# Mutating an antibody against a Chloroflexota metal-sulfur cluster assembly factor

The starting design is an antibody Fv that sits across several loops and neighbouring helices of its target, a metal-sulfur cluster assembly factor from Chloroflexota. Every structure and every effect on binding here is a computational prediction, not a measurement.

Target: MDENQGATTFQGGGTAMTRQAADQNSLREAILARLATVIDPETGVNVVRMRLIEELTVDEKGMASYKFHPSSPLCPMAVSLALSIRQTVAEVEGVTGQEIEVVGYIKADELNNILREVVE

Starting design: VH: QVQLVQSGAEVKKPGASVKVSCKAFGYTSTDRILHWVRQAPGQGLEWVGWINLNTGFTNYAQKFQGRVTMTRDTSISTAYMELSRLRSDDTAVYYCARPSPYHHTLAIWGQGTMVTVSS VL: DIQMTQSPSSVSASVGDRVTIACRASESVYFYGNWYQQRPGKAPQLLIYAADELQSGVPSRFSGSGSGTDFTLTINSLQPEDFATYYCQQGFLMILTFGGGTKLEIK

Predicted complex (target, then binder):
Amino acid sequence: MDENQGATTFQGGGTAMTRQAADQNSLREAILARLATVIDPETGVNVVRMRLIEELTVDEKGMASYKFHPSSPLCPMAVSLALSIRQTVAEVEGVTGQEIEVVGYIKADELNNILREVVE
Amino acid sequence: QVQLVQSGAEVKKPGASVKVSCKAFGYTSTDRILHWVRQAPGQGLEWVGWINLNTGFTNYAQKFQGRVTMTRDTSISTAYMELSRLRSDDTAVYYCARPSPYHHTLAIWGQGTMVTVSS
Amino acid sequence: DIQMTQSPSSVSASVGDRVTIACRASESVYFYGNWYQQRPGKAPQLLIYAADELQSGVPSRFSGSGSGTDFTLTINSLQPEDFATYYCQQGFLMILTFGGGTKLEIK
Repeated sequence: MDENQGATTFQGGGTAMTRQAADQNSLREAILARLATVIDPETGVNVVRMRLIEELTVDEKGMASYKFHPSSPLCPMAVSLALSIRQTVAEVEGVTGQEIEVVGYIKADELNNILREVVE
Repeated sequence: QVQLVQSGAEVKKPGASVKVSCKAFGYTSTDRILHWVRQAPGQGLEWVGWINLNTGFTNYAQKFQGRVTMTRDTSISTAYMELSRLRSDDTAVYYCARPSPYHHTLAIWGQGTMVTVSS
Repeated sequence: DIQMTQSPSSVSASVGDRVTIACRASESVYFYGNWYQQRPGKAPQLLIYAADELQSGVPSRFSGSGSGTDFTLTINSLQPEDFATYYCQQGFLMILTFGGGTKLEIK
């Protein structure tokens, strides 16, 4: 009987909690991969590389939580980018909801109000 | 303190091209966007477009797409706007303007360059 | 392109008066509305940005309000140096459009 030893080079010692943490990390990375397709038209650089997405976490229910930090305190792209970011996150398989906080922006309260409308 | 100094007045015939220069003096470390705005005699302000001085990336008003070219020479802190196939209604003062502190808020203006197009 | 419709096209007023100038965008520009003053023969000067933020060095008798499609510039207690032309401007998505201007004249 031939055993396939090459497929198991690591030892799984996890519980359901360990698998769930890995699933949350996988969803977090999927979100970041999709956000890398969102381009700031002013710079031609994606929002992840520009570090506009901060403190991204995903809970066990698939709720994403993150900060949006525009590239300048009154970036004229901030509303458009924030809406694109929110739509892109909502499209990721496994995301059940999201909470966005705008930081470092002179009109943060206004933009946060725009973003708090329930879409999902 | 940032200053913008533009090239002198130009007189052109219809069908020609004009190239206006804008040289920056002073603070430059975070300055990357330069706008061009024109004003026909007795008329309002009209946005022509902007250039990112670091990348050379441009965005032109729809009205000027295909007739305007914006460039820069970073070695001499100078930007250029070239308008081709000139018509009499291109007669205007052409301003360069830098945003401060925000990219769409035009706080710093050159003195303007009068371009007259007449036959 | 987003159109900015500015009214009135001209206004006559006296020193000490309160003047209000309106601007309407053809679609929402959120808070990306700005105001400029232009004196004859001079380049424009920024007064108000982000709908209601006063530019450094601008007297407090100038104020801005509004959002979305409707923006207002108010000048309280006009001074002799305020007789000029005023322009609204939107900058949403870094595509700039100016209003047609309002000429403020001495009565």

Numbering is sequential along each chain. Binder residues are marked heavy or light; all others are the target's.

Light Y30, F31 and Y32 together cover V79 and its surroundings, light L93 and M94 meet P76 and M77, and light D52 forms a salt bridge with K107. Heavy CDR-H3 reaches E42, P73, L74 and P76. Each round is compared with the working design, the best so far.

## Round 1: light Y to D at position 32

Problem: Does this mutation weaken predicted binding?

Solution: Yes, greatly, and it is dropped. Light Y32 packs against P76 and V79 and hydrogen-bonds to Y105 and the backbone of C75 and V79. Aspartate probably cannot span these partners, though the variant cannot be placed reliably.

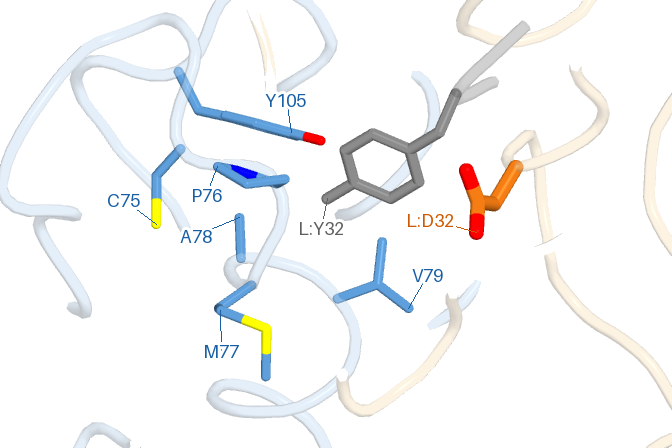
Light Y to D at position 32 beside C75 through V79 and Y105, with the old side chain gray, the new orange and the target blue. These views use one predicted model apiece and draw its polar contacts as dashes; the text goes by what most predictions agree on, which may be fewer bonds.

## Round 2: heavy P to Y at position 101

Problem: Would this CDR-H3 mutation be a step backward?

Solution: No, a predicted step forward, and it joins the working design. Proline has no lasting contact, whereas tyrosine lies against S72 and P73, plausibly helping by covering more of that loop. Elsewhere, heavy W50 gains contact with E42, and light A50 loses a backbone hydrogen bond to K107.

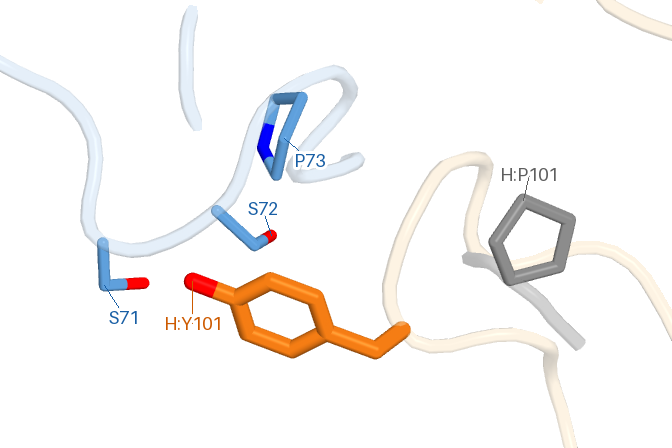
Heavy P to Y at position 101, with S71, S72 and P73.

## Round 3: light F to R at position 31 and Y to I at position 32

Problem: Would the antibody bind better or worse after both mutations?

Solution: Far worse, by prediction, so neither stays. Light F31 contacts L74, V79, Y105, K107 and E110, and light Y32 supplies hydrogen bonds that an isoleucine side chain cannot. With both rings gone, no dependable pose emerges, and the two effects cannot be separated.

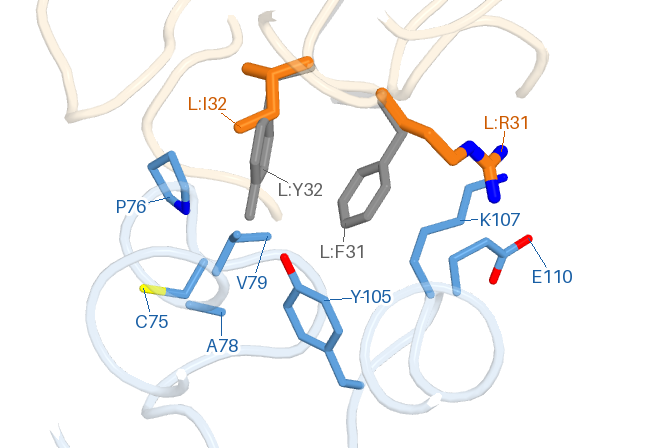
Light F to R at position 31 and Y to I at position 32, overlaid on the earlier pose near P76, V79, Y105 and K107.

## Round 4: heavy F to L at position 57, light G to T at position 91

Problem: Does this variant bind more tightly or more loosely than the working design?

Solution: More tightly, as modelled, and both mutations are carried forward. Heavy F57 rests on T43 and G44, while leucine only grazes P41 through G44. Light position 91 skims P76 before and after, and light A50 gains contact with K107. These contacts neither explain the gain nor single out either mutation.

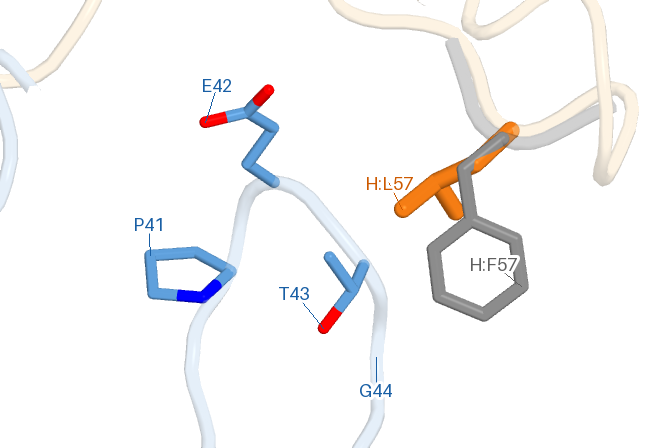
Heavy F to L at position 57, with P41 through G44.

## Round 5: light L to S at position 93

Problem: This CDR-L3 mutation would impair recognition of the target. True?

Solution: True, predicted recognition suffers badly, so leucine stays. It packs against M77 while its backbone hydrogen-bonds to that of P76. Serine holds neither contact, suggesting that a large nonpolar side chain helps seat the backbone. Heavy Y102 also loses a backbone hydrogen bond with L74.

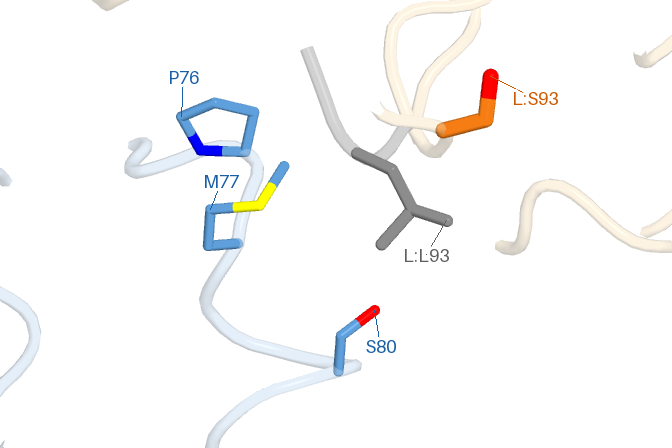
Light L to S at position 93, with P76, M77 and S80.

## Round 6: light Y to D at position 32

Problem: Might this mutation be expected to give poorer binding in the current working design?

Solution: Yes, much poorer binding is expected, and it is discarded. Aspartate merely brushes P76 and Y105, without the tyrosine's hydrogen bonds, and light F31 leaves L74. A short, charged group seems ill suited to nonpolar P76 and V79.

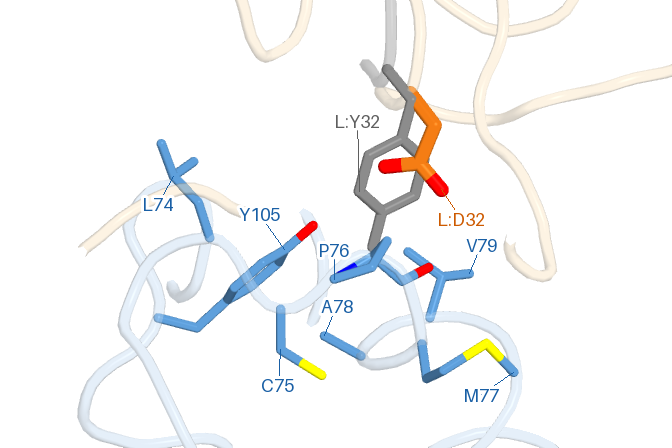
Light Y to D at position 32, with L74 through V79 and Y105.

## Round 7: heavy P to Q at position 99

Problem: Does this CDR-H3 mutation make the antibody a weaker binder?

Solution: No, computed binding is about unchanged, and proline remains. Neither residue steadily engages the target. Heavy H103 stops packing against L74, heavy H104 against S72, and light Y32 loses its hydrogen bond to V79, at little apparent cost.

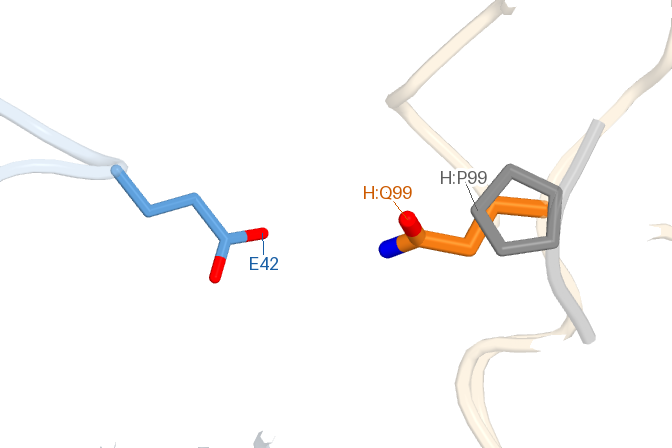
Heavy P to Q at position 99, with E42.

## Round 8: light A to W at position 50

Problem: Would this CDR-L2 mutation be a step backward?

Solution: Yes, predicted binding worsens sharply, so alanine stays. It tucks against L74 and K107, where there is probably no room for tryptophan. The variant has no trustworthy pose to confirm that.

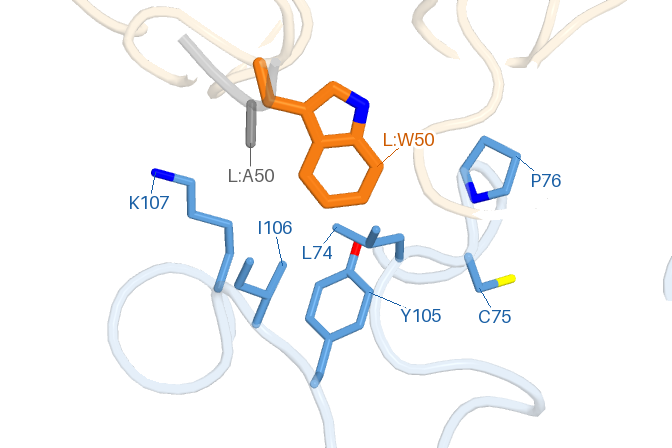
Light A to W at position 50, with L74 through P76 and Y105 through K107.

## Round 9: heavy P to Q at position 99, light I to H at position 95

Problem: Would binding be better or worse after this pair?

Solution: Neither; it is predicted to be similar, and the pair is set aside. Heavy Q99 now hydrogen-bonds to E42, while heavy H103 leaves L74. Light position 95 has no persistent contact with either side chain.

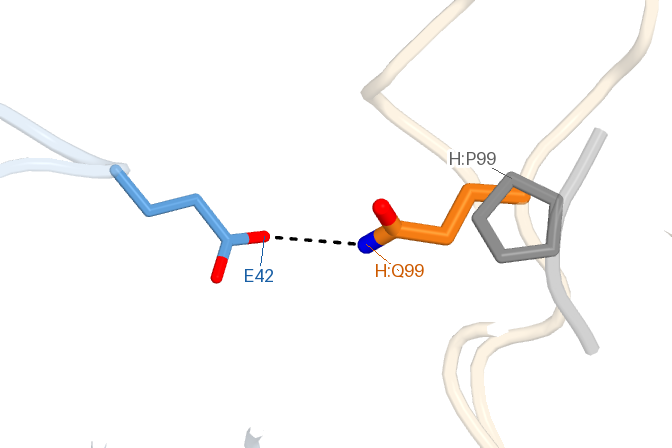
Heavy P to Q at position 99, shown with E42.

## Round 10: heavy Y to D at position 102

Problem: Would this variant hold the target more tightly or more loosely?

Solution: Neither; modelled binding is about as good, and tyrosine is retained. Packing against P73 disappears, but the hydrogen bond with L74 survives. That bond joins two backbones, which may explain why the ring is dispensable.

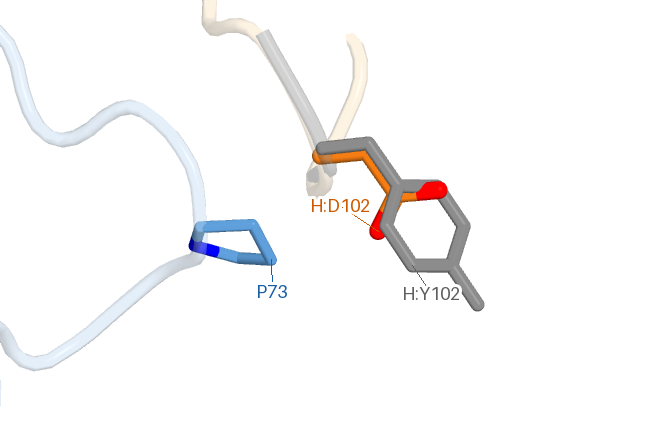
Heavy Y to D at position 102, with P73.

## Round 11: heavy Y to D at position 102 and H to E at position 103

Problem: Together these mutations would impair recognition. True?

Solution: True, the prediction is worse, and both are rejected. Heavy H103 lies against L74, whereas glutamate sits beside the likewise negative E42. Heavy D102 touches L74 without the backbone bond, and heavy H104 loses S72. Since the aspartate alone is tolerated, the glutamate is the likely cause, perhaps through charge repulsion.

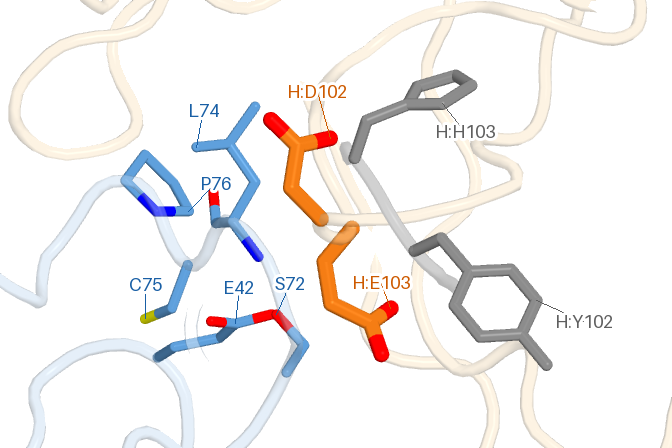
Heavy Y to D at position 102 and H to E at position 103, with the old binder overlaid on the new pose near E42, S72 and L74 through P76.

## Round 12: heavy P to Q at position 99, light Y to D at position 32

Problem: Might this combination bind more poorly?

Solution: Yes, far poorer binding is expected, and the working design stands. Heavy Q99 hydrogen-bonds to E42, but light D32 hardly reaches P76 and Y105. The single mutations point to the missing tyrosine as the cause.

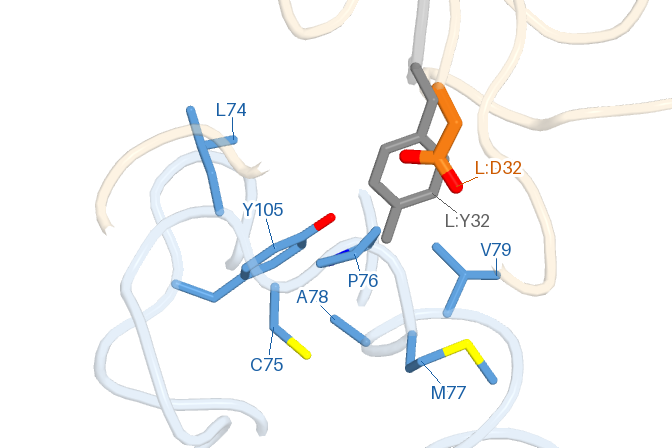
Light Y to D at position 32, shown with L74 through V79 and Y105.

## Round 13: light F to L at position 31

Problem: Does this CDR-L1 mutation weaken the binder?

Solution: Yes, predicted binding is much weaker, so phenylalanine stays. Leucine keeps L74 and K107 but gives up V79, Y105 and E110. Being nonpolar is apparently not enough; the breadth of the ring seems to matter.

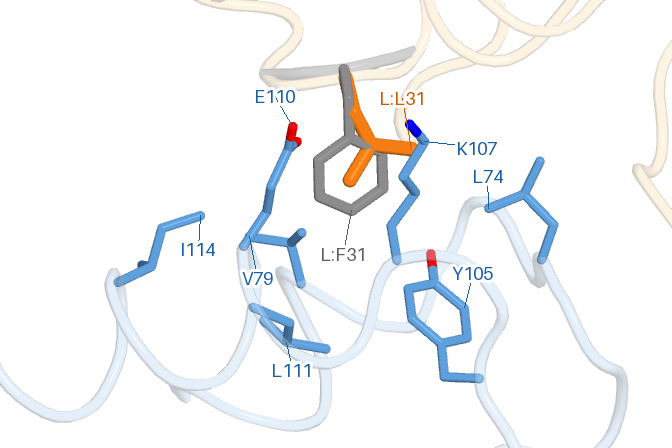
Light F to L at position 31, with L74, V79, Y105, K107 and E110.

## Round 14: heavy Y to F at position 102, light L to F at position 93

Problem: Would these two phenylalanines be a step backward?

Solution: Yes, computed binding worsens, and neither is kept. Both preserve their backbone hydrogen bonds and add contacts: heavy F102 with I106, light F93 with P41 and S80. However, light F31 loses L74. Extra bulk may shift the fit, though neither mutation is tested alone.

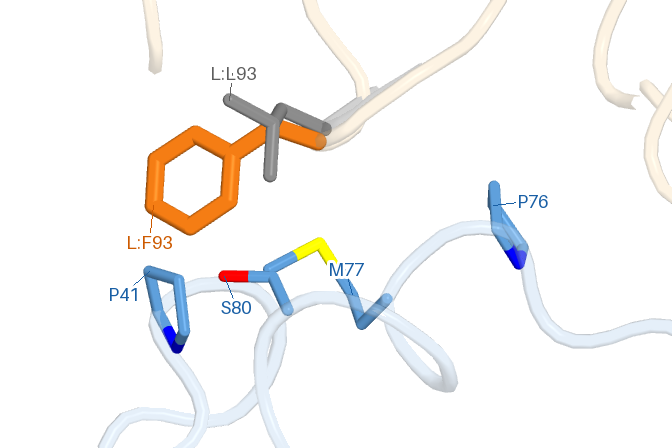
Light L to F at position 93, with P41, P76, M77 and S80.

## Round 15: heavy H to Y at position 104

Problem: Would the antibody bind better or worse after this CDR-H3 mutation?

Solution: Neither; similar binding is predicted, and histidine remains. Tyrosine still packs against S72 and P76, but trades C75 for E42 and moves the hydrogen bond from S72 to E42, seemingly an even exchange.

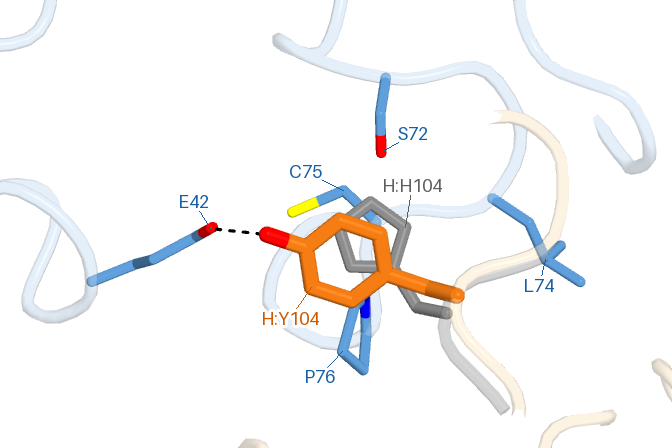
Heavy H to Y at position 104, with E42, S72 and L74 through P76.

## The final design and what the target wants

Best design: VH: QVQLVQSGAEVKKPGASVKVSCKAFGYTSTDRILHWVRQAPGQGLEWVGWINLNTGLTNYAQKFQGRVTMTRDTSISTAYMELSRLRSDDTAVYYCARPSYYHHTLAIWGQGTMVTVSS VL: DIQMTQSPSSVSASVGDRVTIACRASESVYFYGNWYQQRPGKAPQLLIYAADELQSGVPSRFSGSGSGTDFTLTINSLQPEDFATYYCQQTFLMILTFGGGTKLEIK

It carries heavy P to Y at position 101, heavy F to L at position 57 and light G to T at position 91. Its predicted binding is far better than the starting design's, with moderate confidence in the modelled interface.

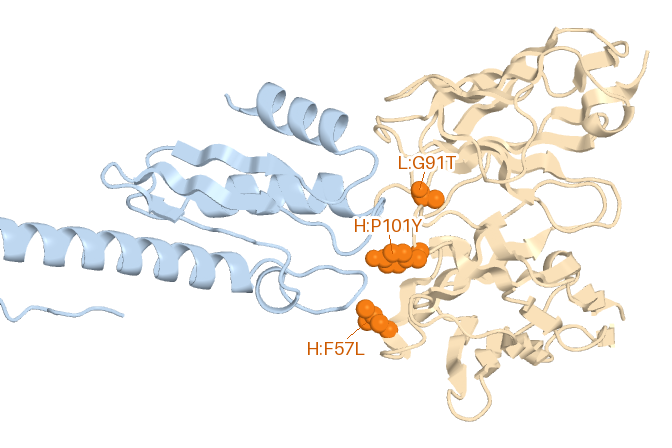
The final complex, with the target pale blue, the binder pale orange and side chains that differ from the start as orange spheres.

The predictions favor a light chain fitted closely around L74 through V79: a broad phenylalanine at 31, a hydrogen-bonding tyrosine at 32, a small alanine at 50 and a nonpolar leucine at 93. Light D52 and E53 form salt bridges with K107, though their contribution is untested.

In the heavy chain, they favor tyrosine at 101 against S72 and P73, and leucine at 57 when paired with light T91. Heavy positions 99, 102 and 104 tolerate the single replacements tried, without gain. The predictions argue against replacing the rings at light 31 and 32, adding great bulk at light 50, making light 93 small and polar, or placing negative charge beside the target's E42.